Target, a DUF1858 domain-containing protein from Eubacteriales: MTKEVIDMAKVTKDMLIGEIIGLDPQMPVVLMEGGMHCVGCPSSQAESLEEAAMVHGIEPDVLVARLNAYLDSVSK

Starting nanobody (VHH): QLQLVESGGGLVQAGGSLRLSCTASGSTYGEGWFRQGPGKEREFVAYIDLRLGSTYYADSVKGRFTISRDNAKNTLYLQMNSLKSEDTAVYYCAAEDGTNGYSVVWGKGTRVTVSS

Predicted starting complex, target first:
Amino acid sequence: MTKEVIDMAKVTKDMLIGEIIGLDPQMPVVLMEGGMHCVGCPSSQAESLEEAAMVHGIEPDVLVARLNAYLDSVSK
Amino acid sequence: QLQLVESGGGLVQAGGSLRLSCTASGSTYGEGWFRQGPGKEREFVAYIDLRLGSTYYADSVKGRFTISRDNAKNTLYLQMNSLKSEDTAVYYCAAEDGTNGYSVVWGKGTRVTVSS
């Protein structure tokens, strides 16, 4: 483990809503605070973050930043 | 309606520093900086969550750029140190509109040019 490329626990806009929800128990809340109110239904969970954000008129890159800021705050 | 006004851009030599400002006309949930270099797509630079105070940076700027906020002035800052020619871009502030829960508002942009 002397050299390691770490890219773990980062949300990307390609990830499915269902995958993102699984990263942390508060992810549904963080998504809803970002304007994504329909995270619990099966069709929403099968969409990428980018697809879902565009449907709701939300900038996906800003939402990604919000989610990653949250994950960084709860790491450790 | 929420509006964002950026300032602080300019011409600076490599290794120099600049501080960008972005004043919001209303409530926001989170604010960030993005940039668009010549012939490139707009890319993320830095974000701050106004409720939690948590921050997130693009790998390319970590350790050189610091995002911060003066809540009394409703103003977002980006302190840019150790500037490089690849930092040359139009810098945009963005805010998550607290009164319109689902939208992001963008500033007009401020140009930063880093000369070698």

The site was mostly helical and centred on target V62, A65, R66 and A69. Binder F34, F44, Y47, Y56, V104 and W106 lay along this face, while binder D49 and E96 formed salt bridges with target R66. Target E33, G34 and G35 made up one edge. Residues are numbered sequentially along each chain, not by an antibody scheme. All structures and changes in binding were computed, with nothing measured in the lab.

## Variant 1: R51N

Binder R51 formed a salt bridge with target E33 before its replacement by asparagine. The variant ranked about level with the start, which remained the working design. N51 made no lasting contact, so the bridge probably contributed little.

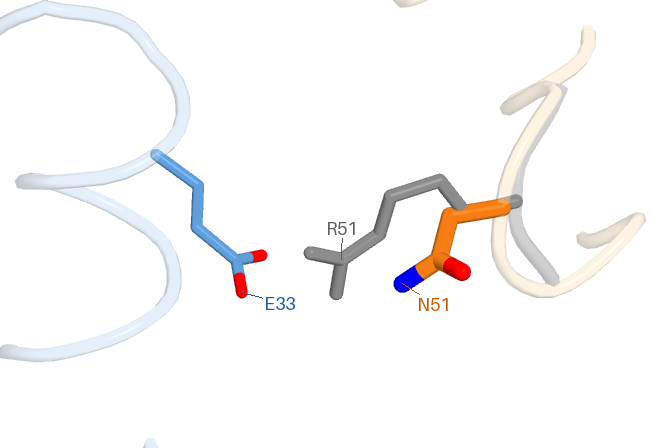
R51N beside target E33, with the old side chain in gray, the new one in orange and the target in blue. Here and below, any dashes link polar atoms that lie close in one sampled model; the description keeps to bonds found in a majority of the models.

## Variant 2: Y102L

Leucine replaced binder Y102, which rested against target G35. Predicted affinity was essentially unchanged, and the tyrosine stayed. L102 lay against target E33 and G34 instead, suggesting that this edge did not require an aromatic ring.

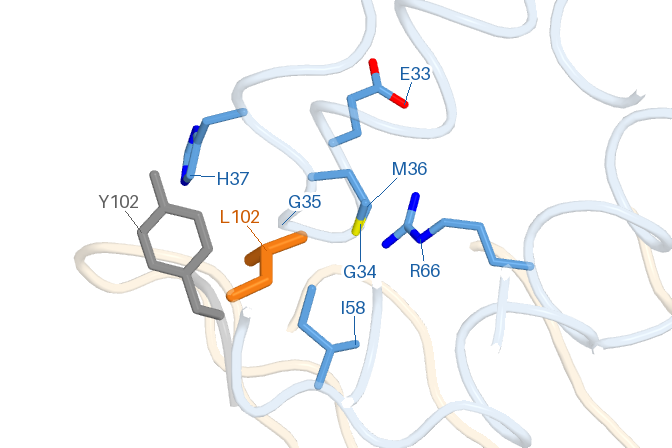
Y102L with target E33, G34, G35 and their neighbours.

## Variant 3: Y47L, R51Y, E96M

Binder Y47 covered target A65, R66 and A69 and hydrogen-bonded to R66. Binder R51 paired with target E33, and E96 touched target V62 while pairing with R66. Replacing all three gave a far poorer predicted binder. It could not be placed reliably on the target, plausibly because R66 had lost polar partners.

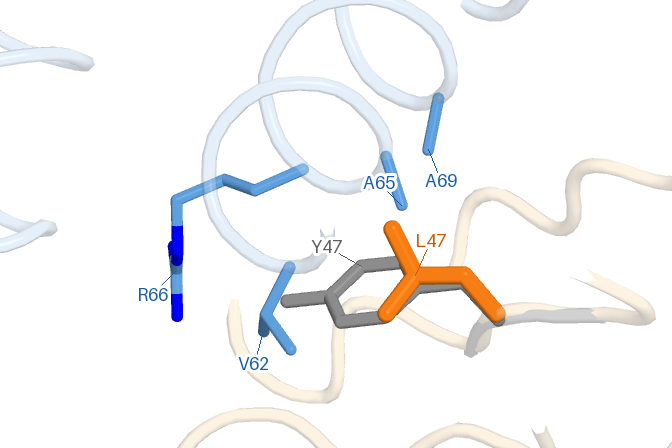
Y47L overlaid on the earlier design's pose, with target V62, A65, R66 and A69.

## Variant 4: S54R

Binder S54, which only grazed target A69, Y70 and S73, became arginine. This ranked worse and left the binding geometry uncertain. A long, charged side chain may have been hard to accommodate so close to the helix.

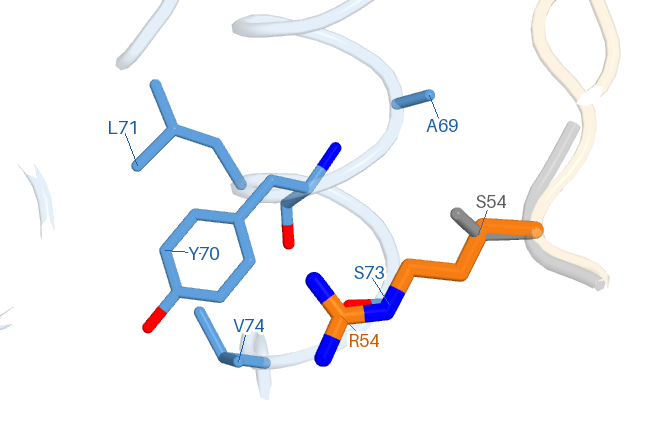
S54R overlaid on the earlier design's pose, near target A69, Y70 and S73.

## Variant 5: R51A, E96I, Y102S

These replacements removed the binder charges that paired with target E33 and R66, along with the ring against target G35. The predicted loss was large, and no dependable complex emerged. Positions 51 and 102 had each tolerated a change, so I suspect E96I, whose hydrocarbon side chain cannot pair with arginine.

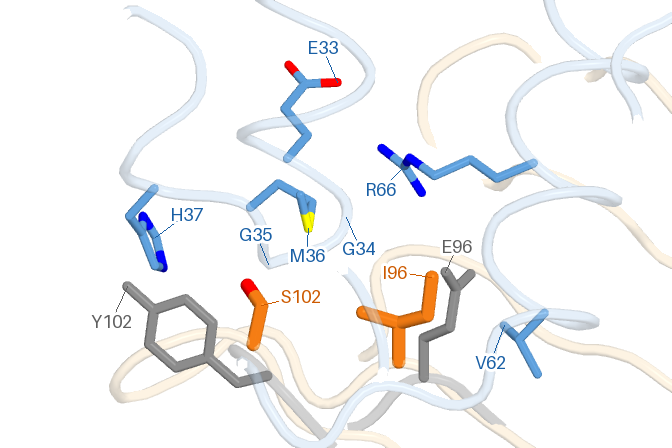
Y102S and E96I with target E33, G35, V62 and R66.

## Variant 6: Y47H, G101L, Y102T

Binder Y47 lay across target A65, R66 and A69, G101 brushed target G34, and Y102 met target G35. With all three replaced, the design ranked far worse and had no convincing placement. Histidine may have lacked tyrosine's reach, or the loop may have needed glycine's flexibility.

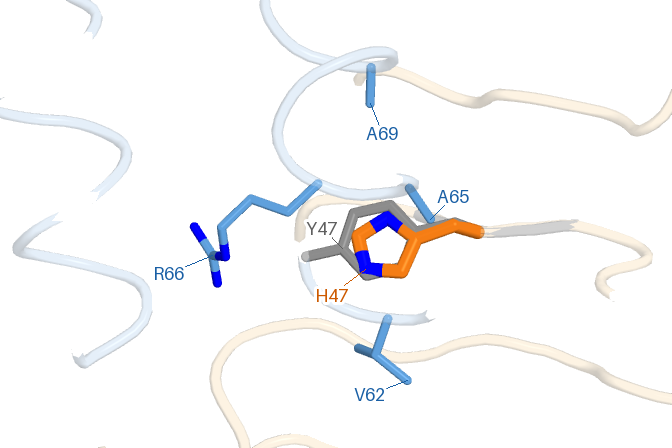
Y47H superimposed on the earlier design's pose, with target V62, A65, R66 and A69.

## Variant 7: Y29A, L52F, E96D

Binder Y29 and L52 made only glancing contact with target R66 and Y70, respectively, whereas E96 formed a salt bridge to R66. Predicted affinity was lower after these replacements, and the new contacts could not be established. Aspartate kept the charge but was shorter, so it may have reached R66 less well, though the other changes could also have mattered.

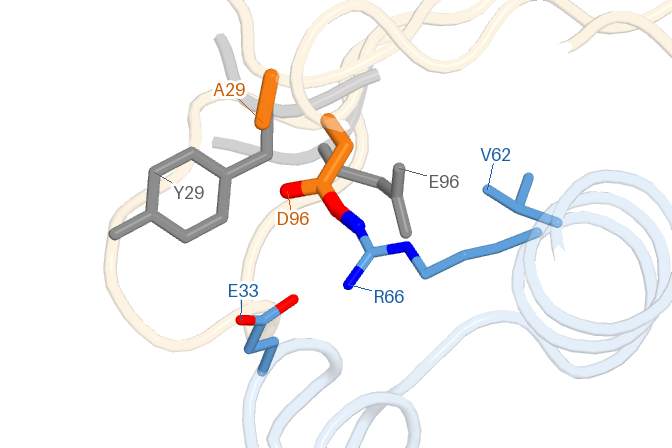
E96D and Y29A with target E33, V62 and R66.

## Variant 8: L52R

Binder L52, just within reach of target Y70, was changed to arginine alone. The modelled interface improved, and this became the working design.

R52 formed a salt bridge with target E33 and lay against Y70. Arginine likely suited the spot because its long stem could meet the ring while its charged tip reached the acid. Elsewhere, binder Y102 gained contact with target I58, and binder D49 now sat close to target E33, a potential repulsion that R52 may have offset.

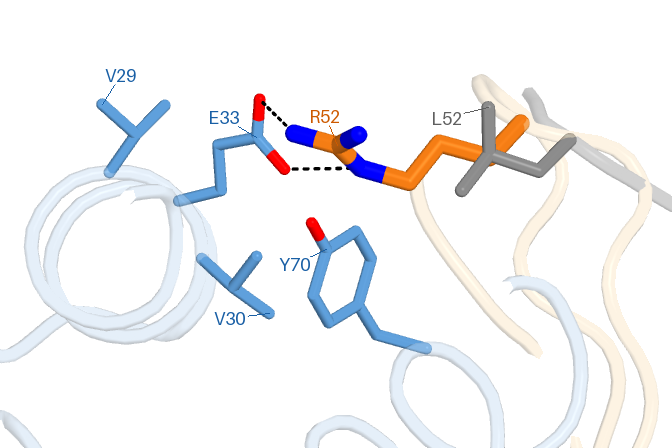
L52R with target V29, V30, E33 and Y70.

## Variant 9: E96M

With R52 carried forward, methionine replaced binder E96, which touched target V62 and paired with R66. Predicted affinity fell sharply, and no trustworthy bound arrangement was found. Methionine offered similar length without the charge, pointing to the carboxylate as the important feature.

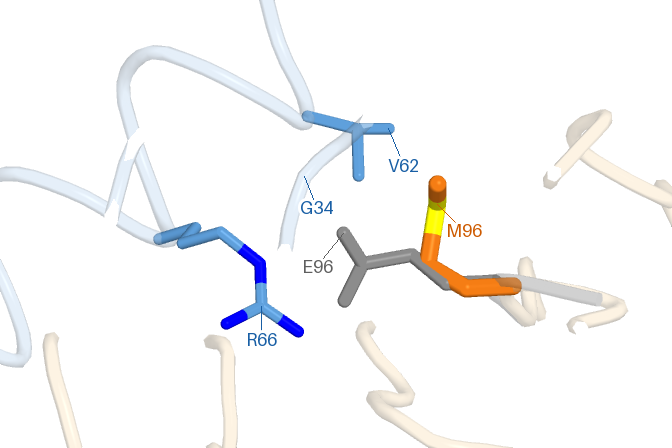
E96M overlaid on the earlier design's pose, with target G34, V62 and R66.

## Variant 10: G30R, Y47G, Y56R

Binder G30 skimmed target R66, Y47 hydrogen-bonded to it, and Y56 covered target N68, A69 and D72. The triple replacement ranked far below the working design, with no clear binding mode. Losing both rings probably stripped much of the helix coverage, and extra positive charge near R66 may have added to the cost.

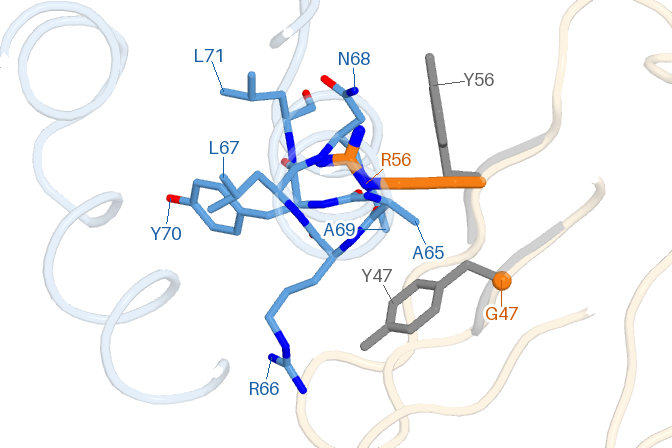
Y56R and Y47G superimposed on the earlier design's pose, along target A65 to L71.

## Variant 11: Y47E

Glutamate took the place of binder Y47, the ring over target A65, R66 and A69. A large predicted loss followed, leaving the complex poorly defined. Although an acid could in principle pair with R66, binder D49 and E96 already did so. This position more likely needed a broad, uncharged surface against the alanines.

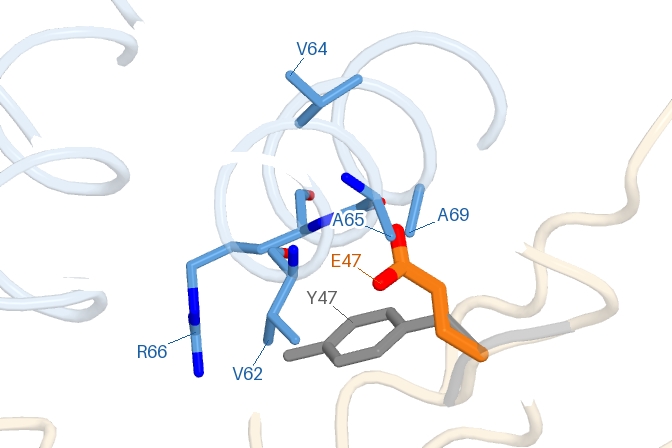
Y47E overlaid on the earlier design's pose, near target A65, R66 and A69.

## Variant 12: G30Y, D49N, Y102Q

Before replacement, binder G30 lightly touched target R66, D49 paired with R66 near target E33, and Y102 contacted target G34, G35 and I58. The variant was a much poorer predicted binder whose placement was unresolved. Neutralising D49 may have cost more at R66 than it relieved at E33, but its effect was not isolated.

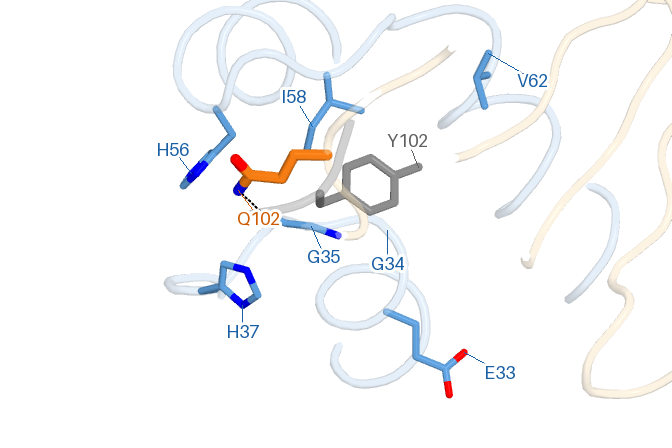
Y102Q near target E33, G34, G35 and I58.

## Variant 13: R52L, Y56T, V104Y

Binder R52, which engaged target E33 and Y70, reverted to leucine. Also replaced were Y56, over target N68, A69 and D72, and V104, against target E59 and V62. The modelled interface deteriorated greatly.

L52 held no stable contact. T56 still touched N68 and A69 and hydrogen-bonded to D72, while Y104 added target I58 and a hydrogen bond to the target G34 backbone. However, binder Y47 lost its hydrogen bond to R66, and Y102 lost I58. The new bonds apparently could not make up for what was disrupted.

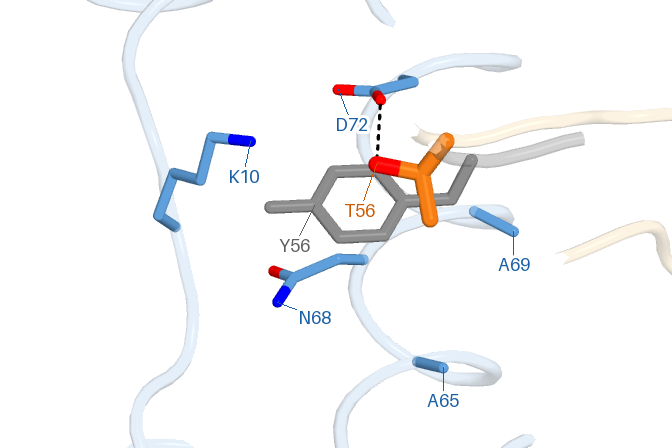
Y56T with target K10, A65, N68, A69 and D72.

## Variant 14: Y47R, R51L, Y102D

This set altered binder Y47 over target R66, R51 at target E33, and Y102 along target G34, G35 and I58. It ranked far worse, and its contacts could not be assigned. Repulsion was a plausible cause, since it put arginine near R66 and aspartate near E33.

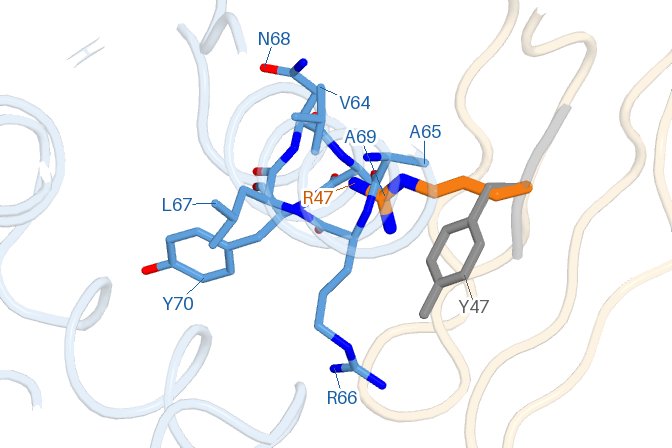
Y47R superimposed on the earlier design's pose, along target V64 to Y70.

## Variant 15: Y29T, S54L, Y102Q

In the working design, binder Y29 grazed target R66, S54 rested on target A69, and Y102 met target G34, G35 and I58. Together, the replacements brought a predicted gain, and all were carried forward.

T29 remained marginal at R66, while L54 covered target S73 as well as A69. Q102 gave up I58, lay along target E33 to G35 and hydrogen-bonded to the E33 backbone. Better helix coverage and an amide suited to exposed backbone could both have helped, but neither was tested alone. Y102Q had also appeared in variant 12, so its companions evidently mattered.

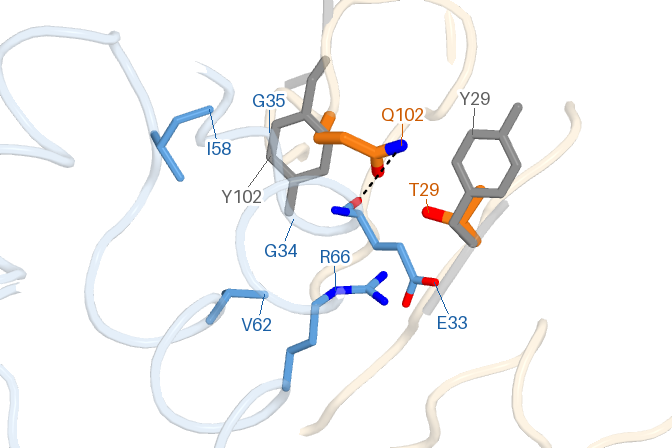
Y102Q and Y29T with target E33, G34, G35 and R66.

## Variant 16: Y56I, E96W, G101L

Binder Y56 covered target N68, A69 and D72, E96 engaged target V62 and R66, and G101 brushed target G35 and I58. Replacing them left predicted affinity far lower, with no credible bound structure. Losing the E96 charge may have been enough, as in variant 9, though added bulk could have contributed.

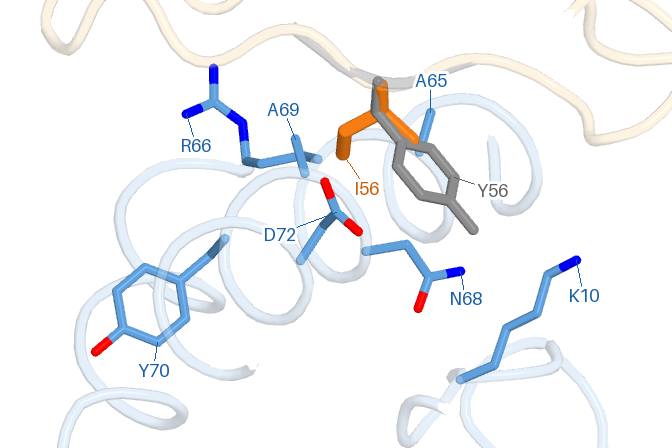
Y56I overlaid on the earlier design's pose, near target N68, A69 and D72.

## What the predictions favored

The best design was variant 15, which carried Y29T, L52R, S54L and Y102Q and ranked far better than the start, with a confidently predicted interface.

Final sequence: QLQLVESGGGLVQAGGSLRLSCTASGSTTGEGWFRQGPGKEREFVAYIDLRRGLTYYADSVKGRFTISRDNAKNTLYLQMNSLKSEDTAVYYCAAEDGTNGQSVVWGKGTRVTVSS

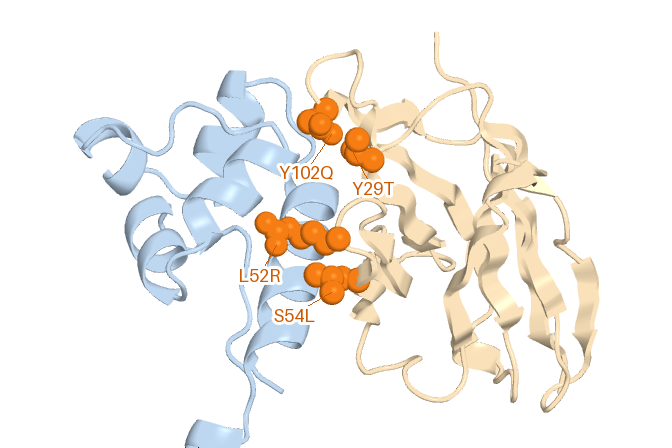
The final complex, with the target in pale blue, the binder in pale orange and side chains that differ from the start as orange spheres.

The predictions favored surrounding target R66 with a tyrosine at binder position 47 and acids at 49 and 96. Single replacements supported Y47 and E96 directly, while the case for D49 was less direct. Binder F34, F44, Y56, V104 and W106 supplied aromatic and aliphatic coverage. Binder R42 paired with target E59 and D61, and binder D59 with target K10. None of these supporting residues was tested alone.

The predicted gains came at the rim, most clearly from arginine at binder position 52, reaching target E33 and Y70. Leucine at 54 against the helix and glutamine at 102 beside the target backbone were favored as a set with T29, while position 51 tolerated asparagine in the starting design.

The predictions argued against removing the ring at 47, making 96 hydrophobic or placing arginine at 54. They favored keeping the partners of target R66 intact and extending contact around them.